Reshaping a minibinder for a DUF2922 protein

The starting design is a 92-residue minibinder that rests its second and third helices against the target, a DUF2922 domain-containing protein from Bacillota.

Target sequence: MNMPEIKATMVFERADGKKSTVSVSDADPAVTAAELNSAMDLILAKNVFAPDNNEFVKKISGKLISTTTQDFEMSV

Starting binder: EEELEKLARFLLELKSKASSPFQKKKADAILELFYDAIELLIKAGKSSDKRRKRRLRVIALILIAAVIQALNQLFKGALDDYSNFSFYIDFD

A model of the two together, with the target as the first chain:
Amino acid sequence: MNMPEIKATMVFERADGKKSTVSVSDADPAVTAAELNSAMDLILAKNVFAPDNNEFVKKISGKLISTTTQDFEMSV
Amino acid sequence: EEELEKLARFLLELKSKASSPFQKKKADAILELFYDAIELLIKAGKSSDKRRKRRLRVIALILIAAVIQALNQLFKGALDDYSNFSFYIDFD
Repeated sequence: MNMPEIKATMVFERADGKKSTVSVSDADPAVTAAELNSAMDLILAKNVFAPDNNEFVKKISGKLISTTTQDFEMSV
Repeated sequence: EEELEKLARFLLELKSKASSPFQKKKADAILELFYDAIELLIKAGKSSDKRRKRRLRVIALILIAAVIQALNQLFKGALDDYSNFSFYIDFD
């Protein structure tokens, strides 16, 4: 059975004002905004990212992206 | 779940390889986030409420994926071997 791949994206603002995105592949399709928000809060509190020496300073958005792949049988 | 033990050992090894105070600080923060995710999984195992159990596991999985990405960013490519493990962790 073909199941959609779910990607959760979390967008944070960096200390320099630019945006940075953290993505989770194969996310639970039933993930809620509250669950994603909770994870983003912990990511900020632990301060685990500093791209180009610019730490994340706040949450911007969370998105759930669904991707469906369809394989075609090529047996002519 | 067995893959979490391997990740923990890998995190500890990478922490020991940190070469600068900045890298050591970030490695410690990443390890703390990883332990927070583990605590959520332990709480999920203790929960009798299926909805709470699922919610805790979903949050924990997101945090673990973030840990892997942060480590990869910090050590640039050192964690490529671990990126595939997060795709096979299934919480039924």

At the center, binder residues L33, I62, L63, A66 and A70 cover a hydrophobic patch that includes the target's V24, L42, I43, V48 and F49. Salt bridges to the target's D28, E35, K46 and E55 line the edges. All structures and binding effects here are computed predictions, not measurements. Each variant is built from, and compared with, the best design so far, called the reference.

What do F22L and R55T do together? Predicted affinity is about the same, and neither is kept. Binder F22 lies against target A50, whereas leucine only grazes target N53. Threonine at 55 preserves arginine's contact with target E35 and adds a hydrogen bond to it.

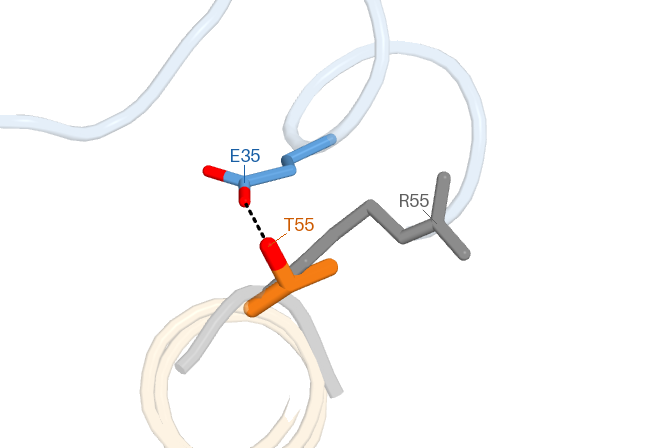
R55T beside target E35, with the old side chain in gray, the new one in orange and target residues in blue. Dashes in these pictures mark polar contacts in a single prediction; some don't hold up in repeat predictions, and the text doesn't count them.

Does L40F, in helix 2, make a difference? Computed binding holds steady, so the reference stands. Leucine has no consistent target partner here, and the larger phenylalanine reaches target L42, but the extra hydrophobic contact brings no evident gain.

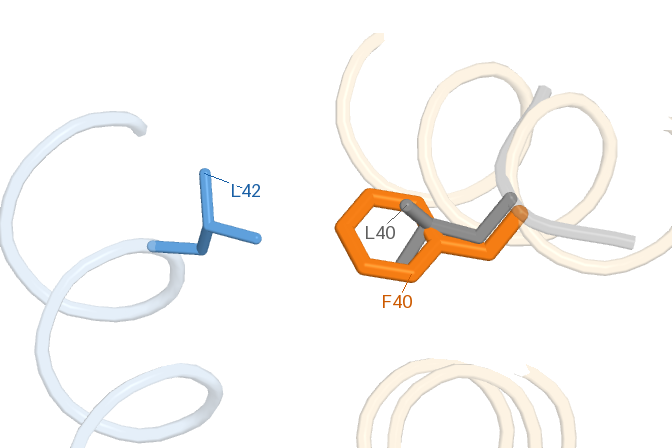
L40F with target L42.

How about F10R with V58R? Predicted affinity rises, and this variant becomes the reference. In helix 3, V58 touches the target's D28, V31 and E35. Arginine keeps those partners, adds target A30 and forms a salt bridge with E35. A positive charge plausibly suits this acidic edge, although F10R, off the interface in helix 1, may also contribute.

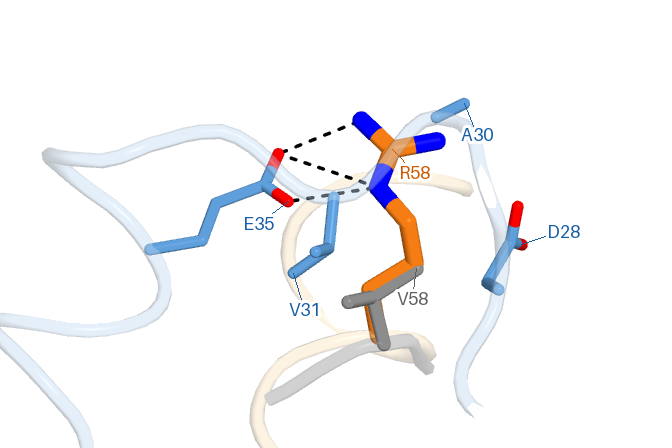
V58R among target D28, A30, V31 and E35.

What happens with L33Q, Q69M and A70I? Predicted affinity falls sharply, and all three are discarded. In the reference, binder L33 and A70 sit on the hydrophobic patch, and Q69 hydrogen-bonds to the backbone of target S23. The variant cannot be placed reliably on the target. Burying a polar glutamine, losing that bond or crowding the alanine site could each be responsible.

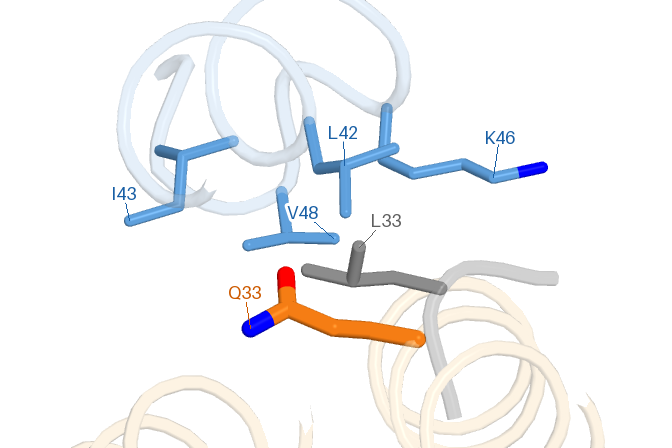
L33Q with target L42, I43, K46 and V48.

How does R58F fare on its own? Computed binding goes down, so arginine stays. The ring finds the target's A8, V24 and A27 but cannot form the salt bridge to E35. The binder also shifts, and its Q69 loses the bond to target S23. New hydrophobic contacts apparently do not make up for these losses.

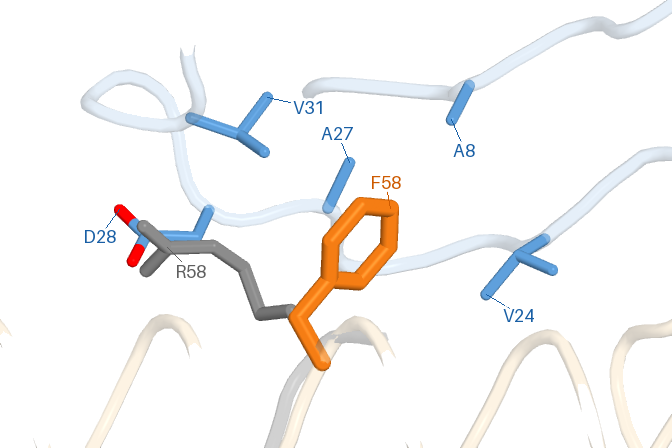
R58F with target A8, V24, A27, D28 and V31, the old binder laid onto the new pose.

Does S47T matter? It is predicted to be tolerated, without benefit, and is not kept. Neither serine nor threonine in this binder loop makes lasting contact with the target.

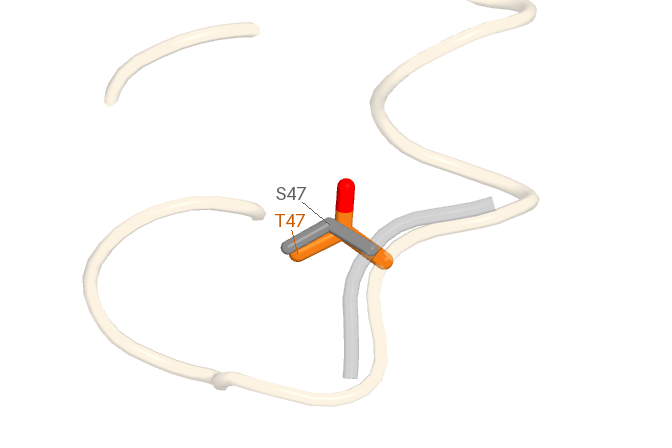
S47T, with no target residue close enough to draw.

What comes of pairing F22M with L33F? Predicted affinity is far lower, and the reference is unchanged. Methionine gives up the contact with target A50. Phenylalanine at 33 keeps the target's L42, K46 and V48 and adds I43 and F49, but the binder moves, and its K26 loses both a hydrogen bond to target N47 and a salt bridge to target E55. The ring may be too bulky, though its effect is not isolated.

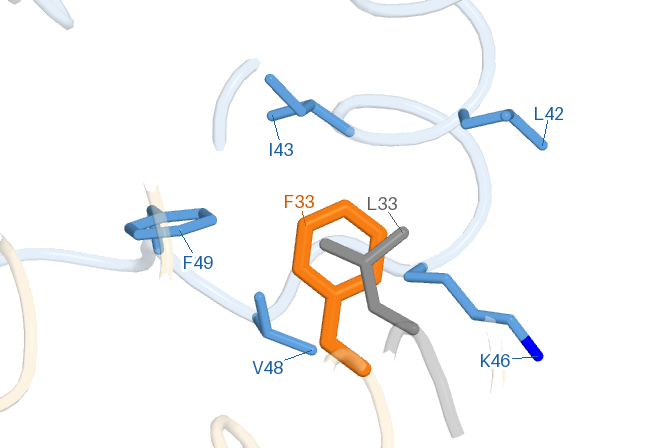
L33F against target L42, I43, K46, V48 and F49.

And E32N, L61K and Q73E together? Predicted affinity increases, and all three enter the reference. Binder L61 has no regular partner, whereas lysine hydrogen-bonds to the backbone of target D26. N32 still touches target K46 but gives up the salt bridge, and position 73 trades target P51 for a light touch on F49. The new hydrogen bond is a plausible contributor, but the credit cannot be divided.

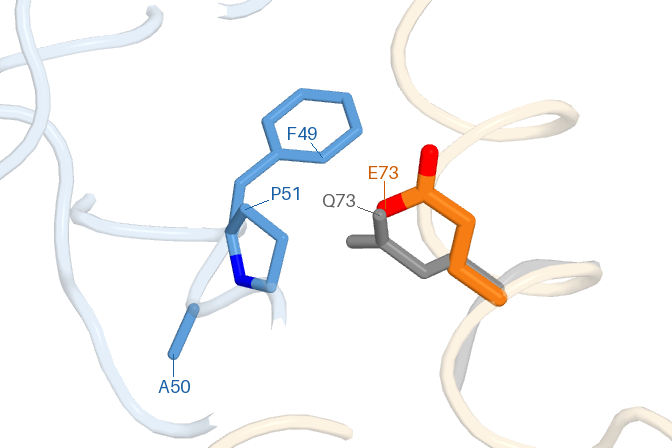
Q73E near target F49, A50 and P51.

What does A65T do in the middle of helix 3? Predicted affinity stays level, and alanine remains. Both residues lean on target V24, which suggests room for a slightly larger side chain.

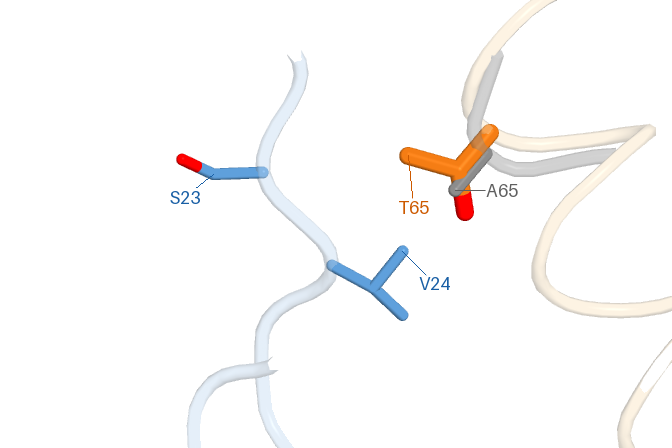
A65T beside target S23 and V24.

How does the binder respond to R55S? Computed binding is essentially unchanged, so serine is not adopted. It replaces arginine's packing against target E35 with a hydrogen bond, apparently an even trade.

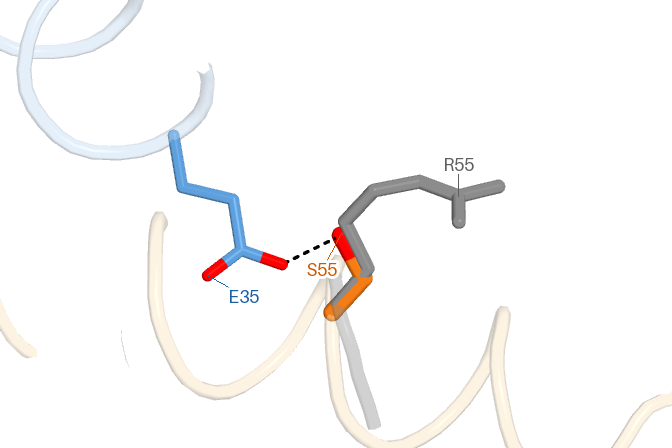
R55S with target E35.

What about E1S, at the binder's N-terminus? Predicted affinity is much higher, and this variant becomes the reference. Neither glutamate nor serine here has a stable contact with the target, so the contacts do not explain the gain.

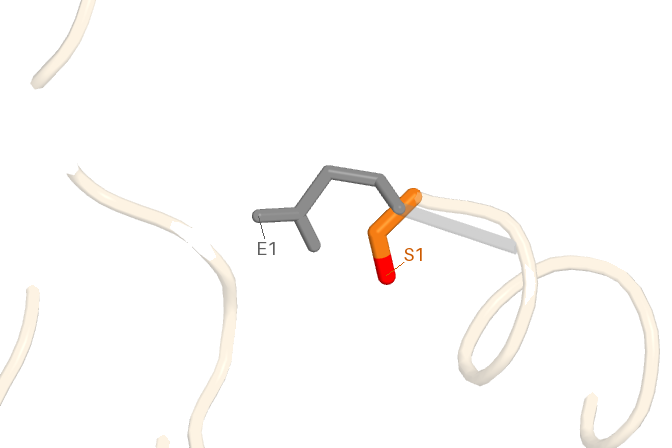
E1S, with no target residue near enough to show.

Do A29G and L40F change things? Predicted affinity is about equal to the reference's, and both are left behind. Without alanine's methyl group, which rests on target V48, glycine only brushes V48 and K46. Binder F40 again reaches target L42, which leucine does not.

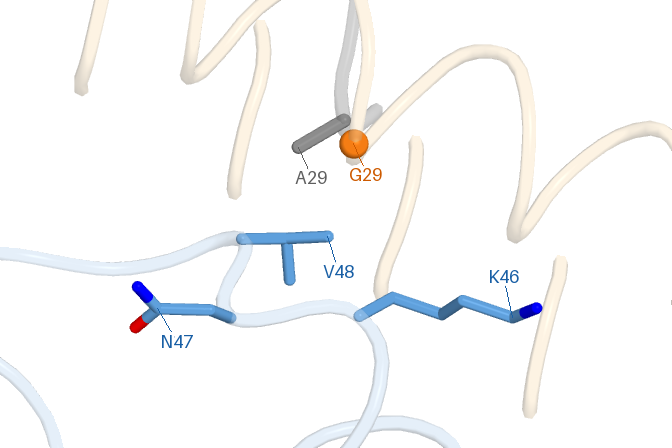
A29G near target K46, N47 and V48.

What is the effect of Y82F? Computed binding stays much the same, and tyrosine is retained. The substitution removes a hydroxyl from a binder loop residue that does not engage the target in either form.

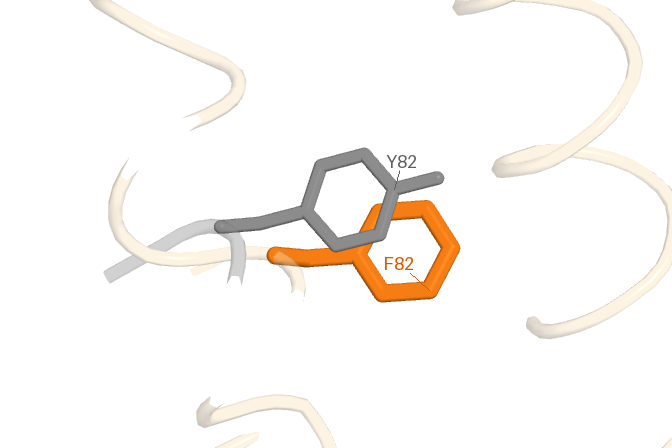
Y82F, with no target residue within drawing range.

Where do A29L, L63M and A65L lead? Predicted affinity decreases, and the set is dropped. Position 29 moves from target V48 to N47, position 63 keeps target L42 but loses A39, and position 65 stays on target V24. Nearby, binder I62 and A66 lose their contacts with the target's V24 and F49, respectively. The longer side chains may collectively disturb a close fit.

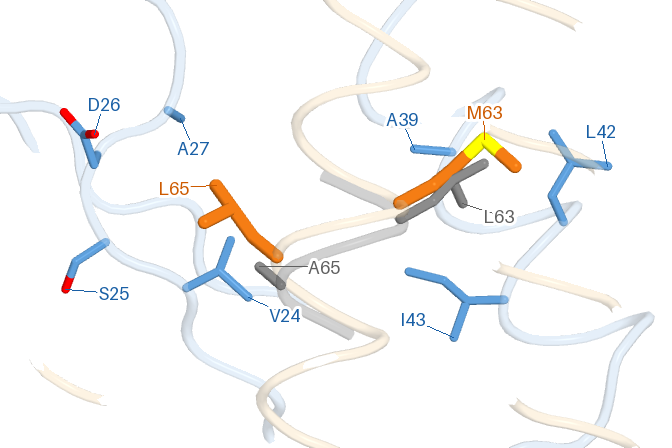
L63M and A65L with target V24, S25, D26, A27, A39, L42 and I43.

How do D36Q, R58L and A66L work out? The combination is predicted to be severely damaging and is not kept. No dependable bound arrangement emerges, so only the old contacts offer clues. Neutral residues at 36 and 58 cannot maintain the salt bridges to the target's K46 and E35, and leucine may overfill the space that binder A66 occupies against target I43 and F49.

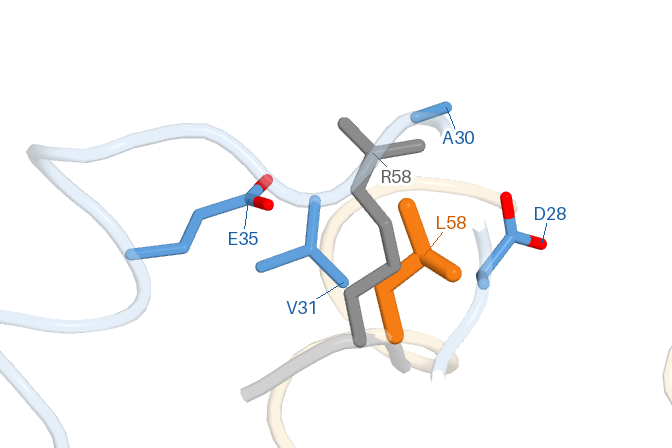
R58L with target D28, A30, V31 and E35.

What does A29G do alone? Predicted affinity shows no clear change, and alanine stays. Packing against target V48 again fades to a glancing touch, suggesting that this methyl group is dispensable.

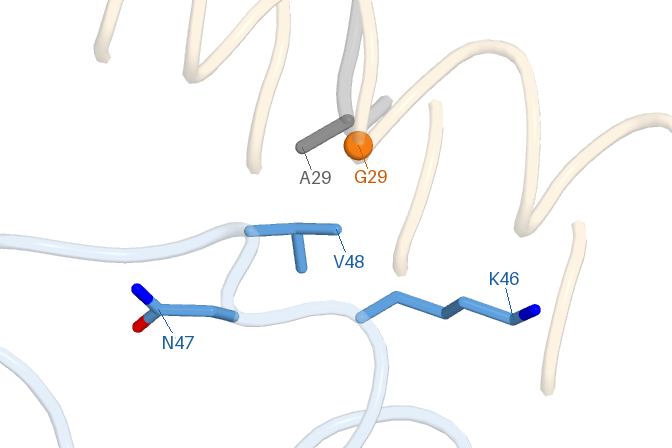
A29G alongside target K46, N47 and V48.

What if R55S and A65T are combined with S86P? Computed binding remains about level, so the reference holds. As before, S55 hydrogen-bonds to target E35 and T65 sits on target V24. Proline removes the binder loop's faint contact between position 86 and target D26, with no evident net cost.

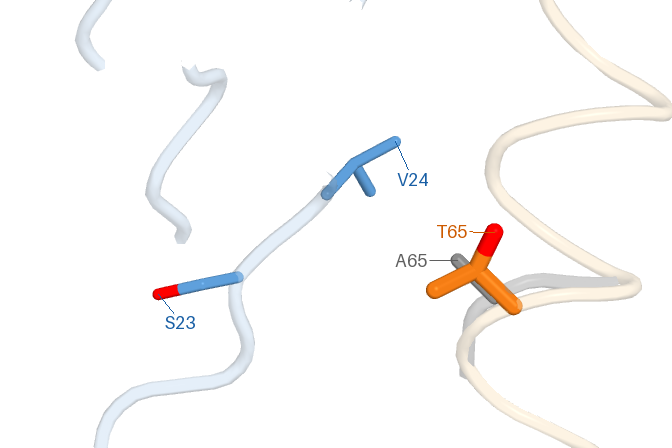
A65T next to target S23 and V24.

How do K26I, A66T and F85L compare? Predicted affinity falls steeply, and none is adopted. Binder K26 hydrogen-bonds to target N47 and pairs with target E55, while isoleucine merely skims the target's N47 and V48. T66 keeps alanine's partners, target I43 and F49, but brings a hydroxyl into hydrophobic surroundings. Position 85 remains off the interface. The lost polar links and a poorer fit at 66 are both plausible causes.

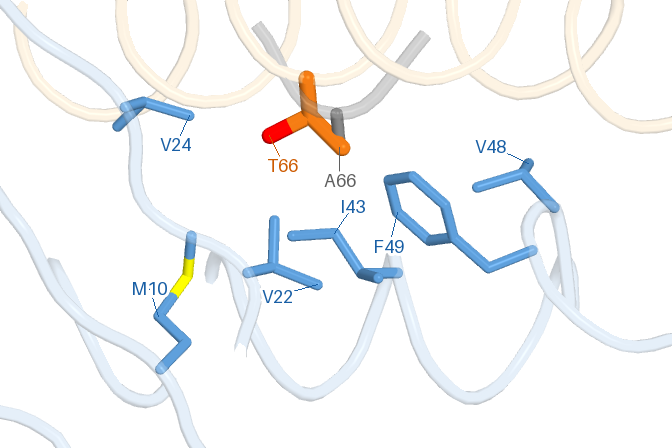
A66T among target M10, V22, V24, I43, V48 and F49.

The best design overall carries E1S, F10R, E32N, V58R, L61K and Q73E. Its predicted affinity is far higher than the starting design's, and its interface is modelled with confidence.

Final binder: SEELEKLARRLLELKSKASSPFQKKKADAILNLFYDAIELLIKAGKSSDKRRKRRLRRIAKILIAAVIQALNELFKGALDDYSNFSFYIDFD

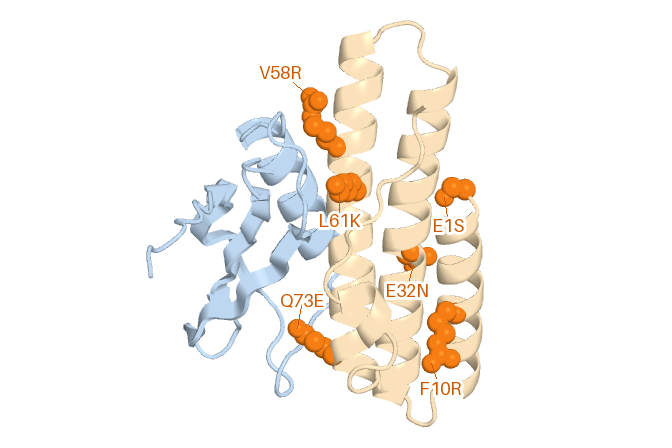
The whole final complex, with the target in pale blue, the binder in pale orange and side chains that differ from the start as orange spheres.

For this target, the predictions favor a closely fitted hydrophobic center: aliphatic side chains at binder positions 30, 33, 62 and 63, with small alanines at 66 and 70. Around it, they favor polar residues with specific partners. Binder K26 meets target N47 and E55, D36 meets target K46, and R58 meets target E35, while K61 and Q69 hydrogen-bond to the target's backbone. Of these, only R58 is supported by a single substitution. Serine is also favored over glutamate at position 1, for reasons the interface does not reveal.

Glycine at binder position 29, serine at 55 and threonine at 65 are predicted to be tolerated. The predictions argue against hydrophobic replacements for K26, R58 or Q69, and against added bulk or polarity at 33, 66 and 70, though most of those warnings come from substitutions made in combination.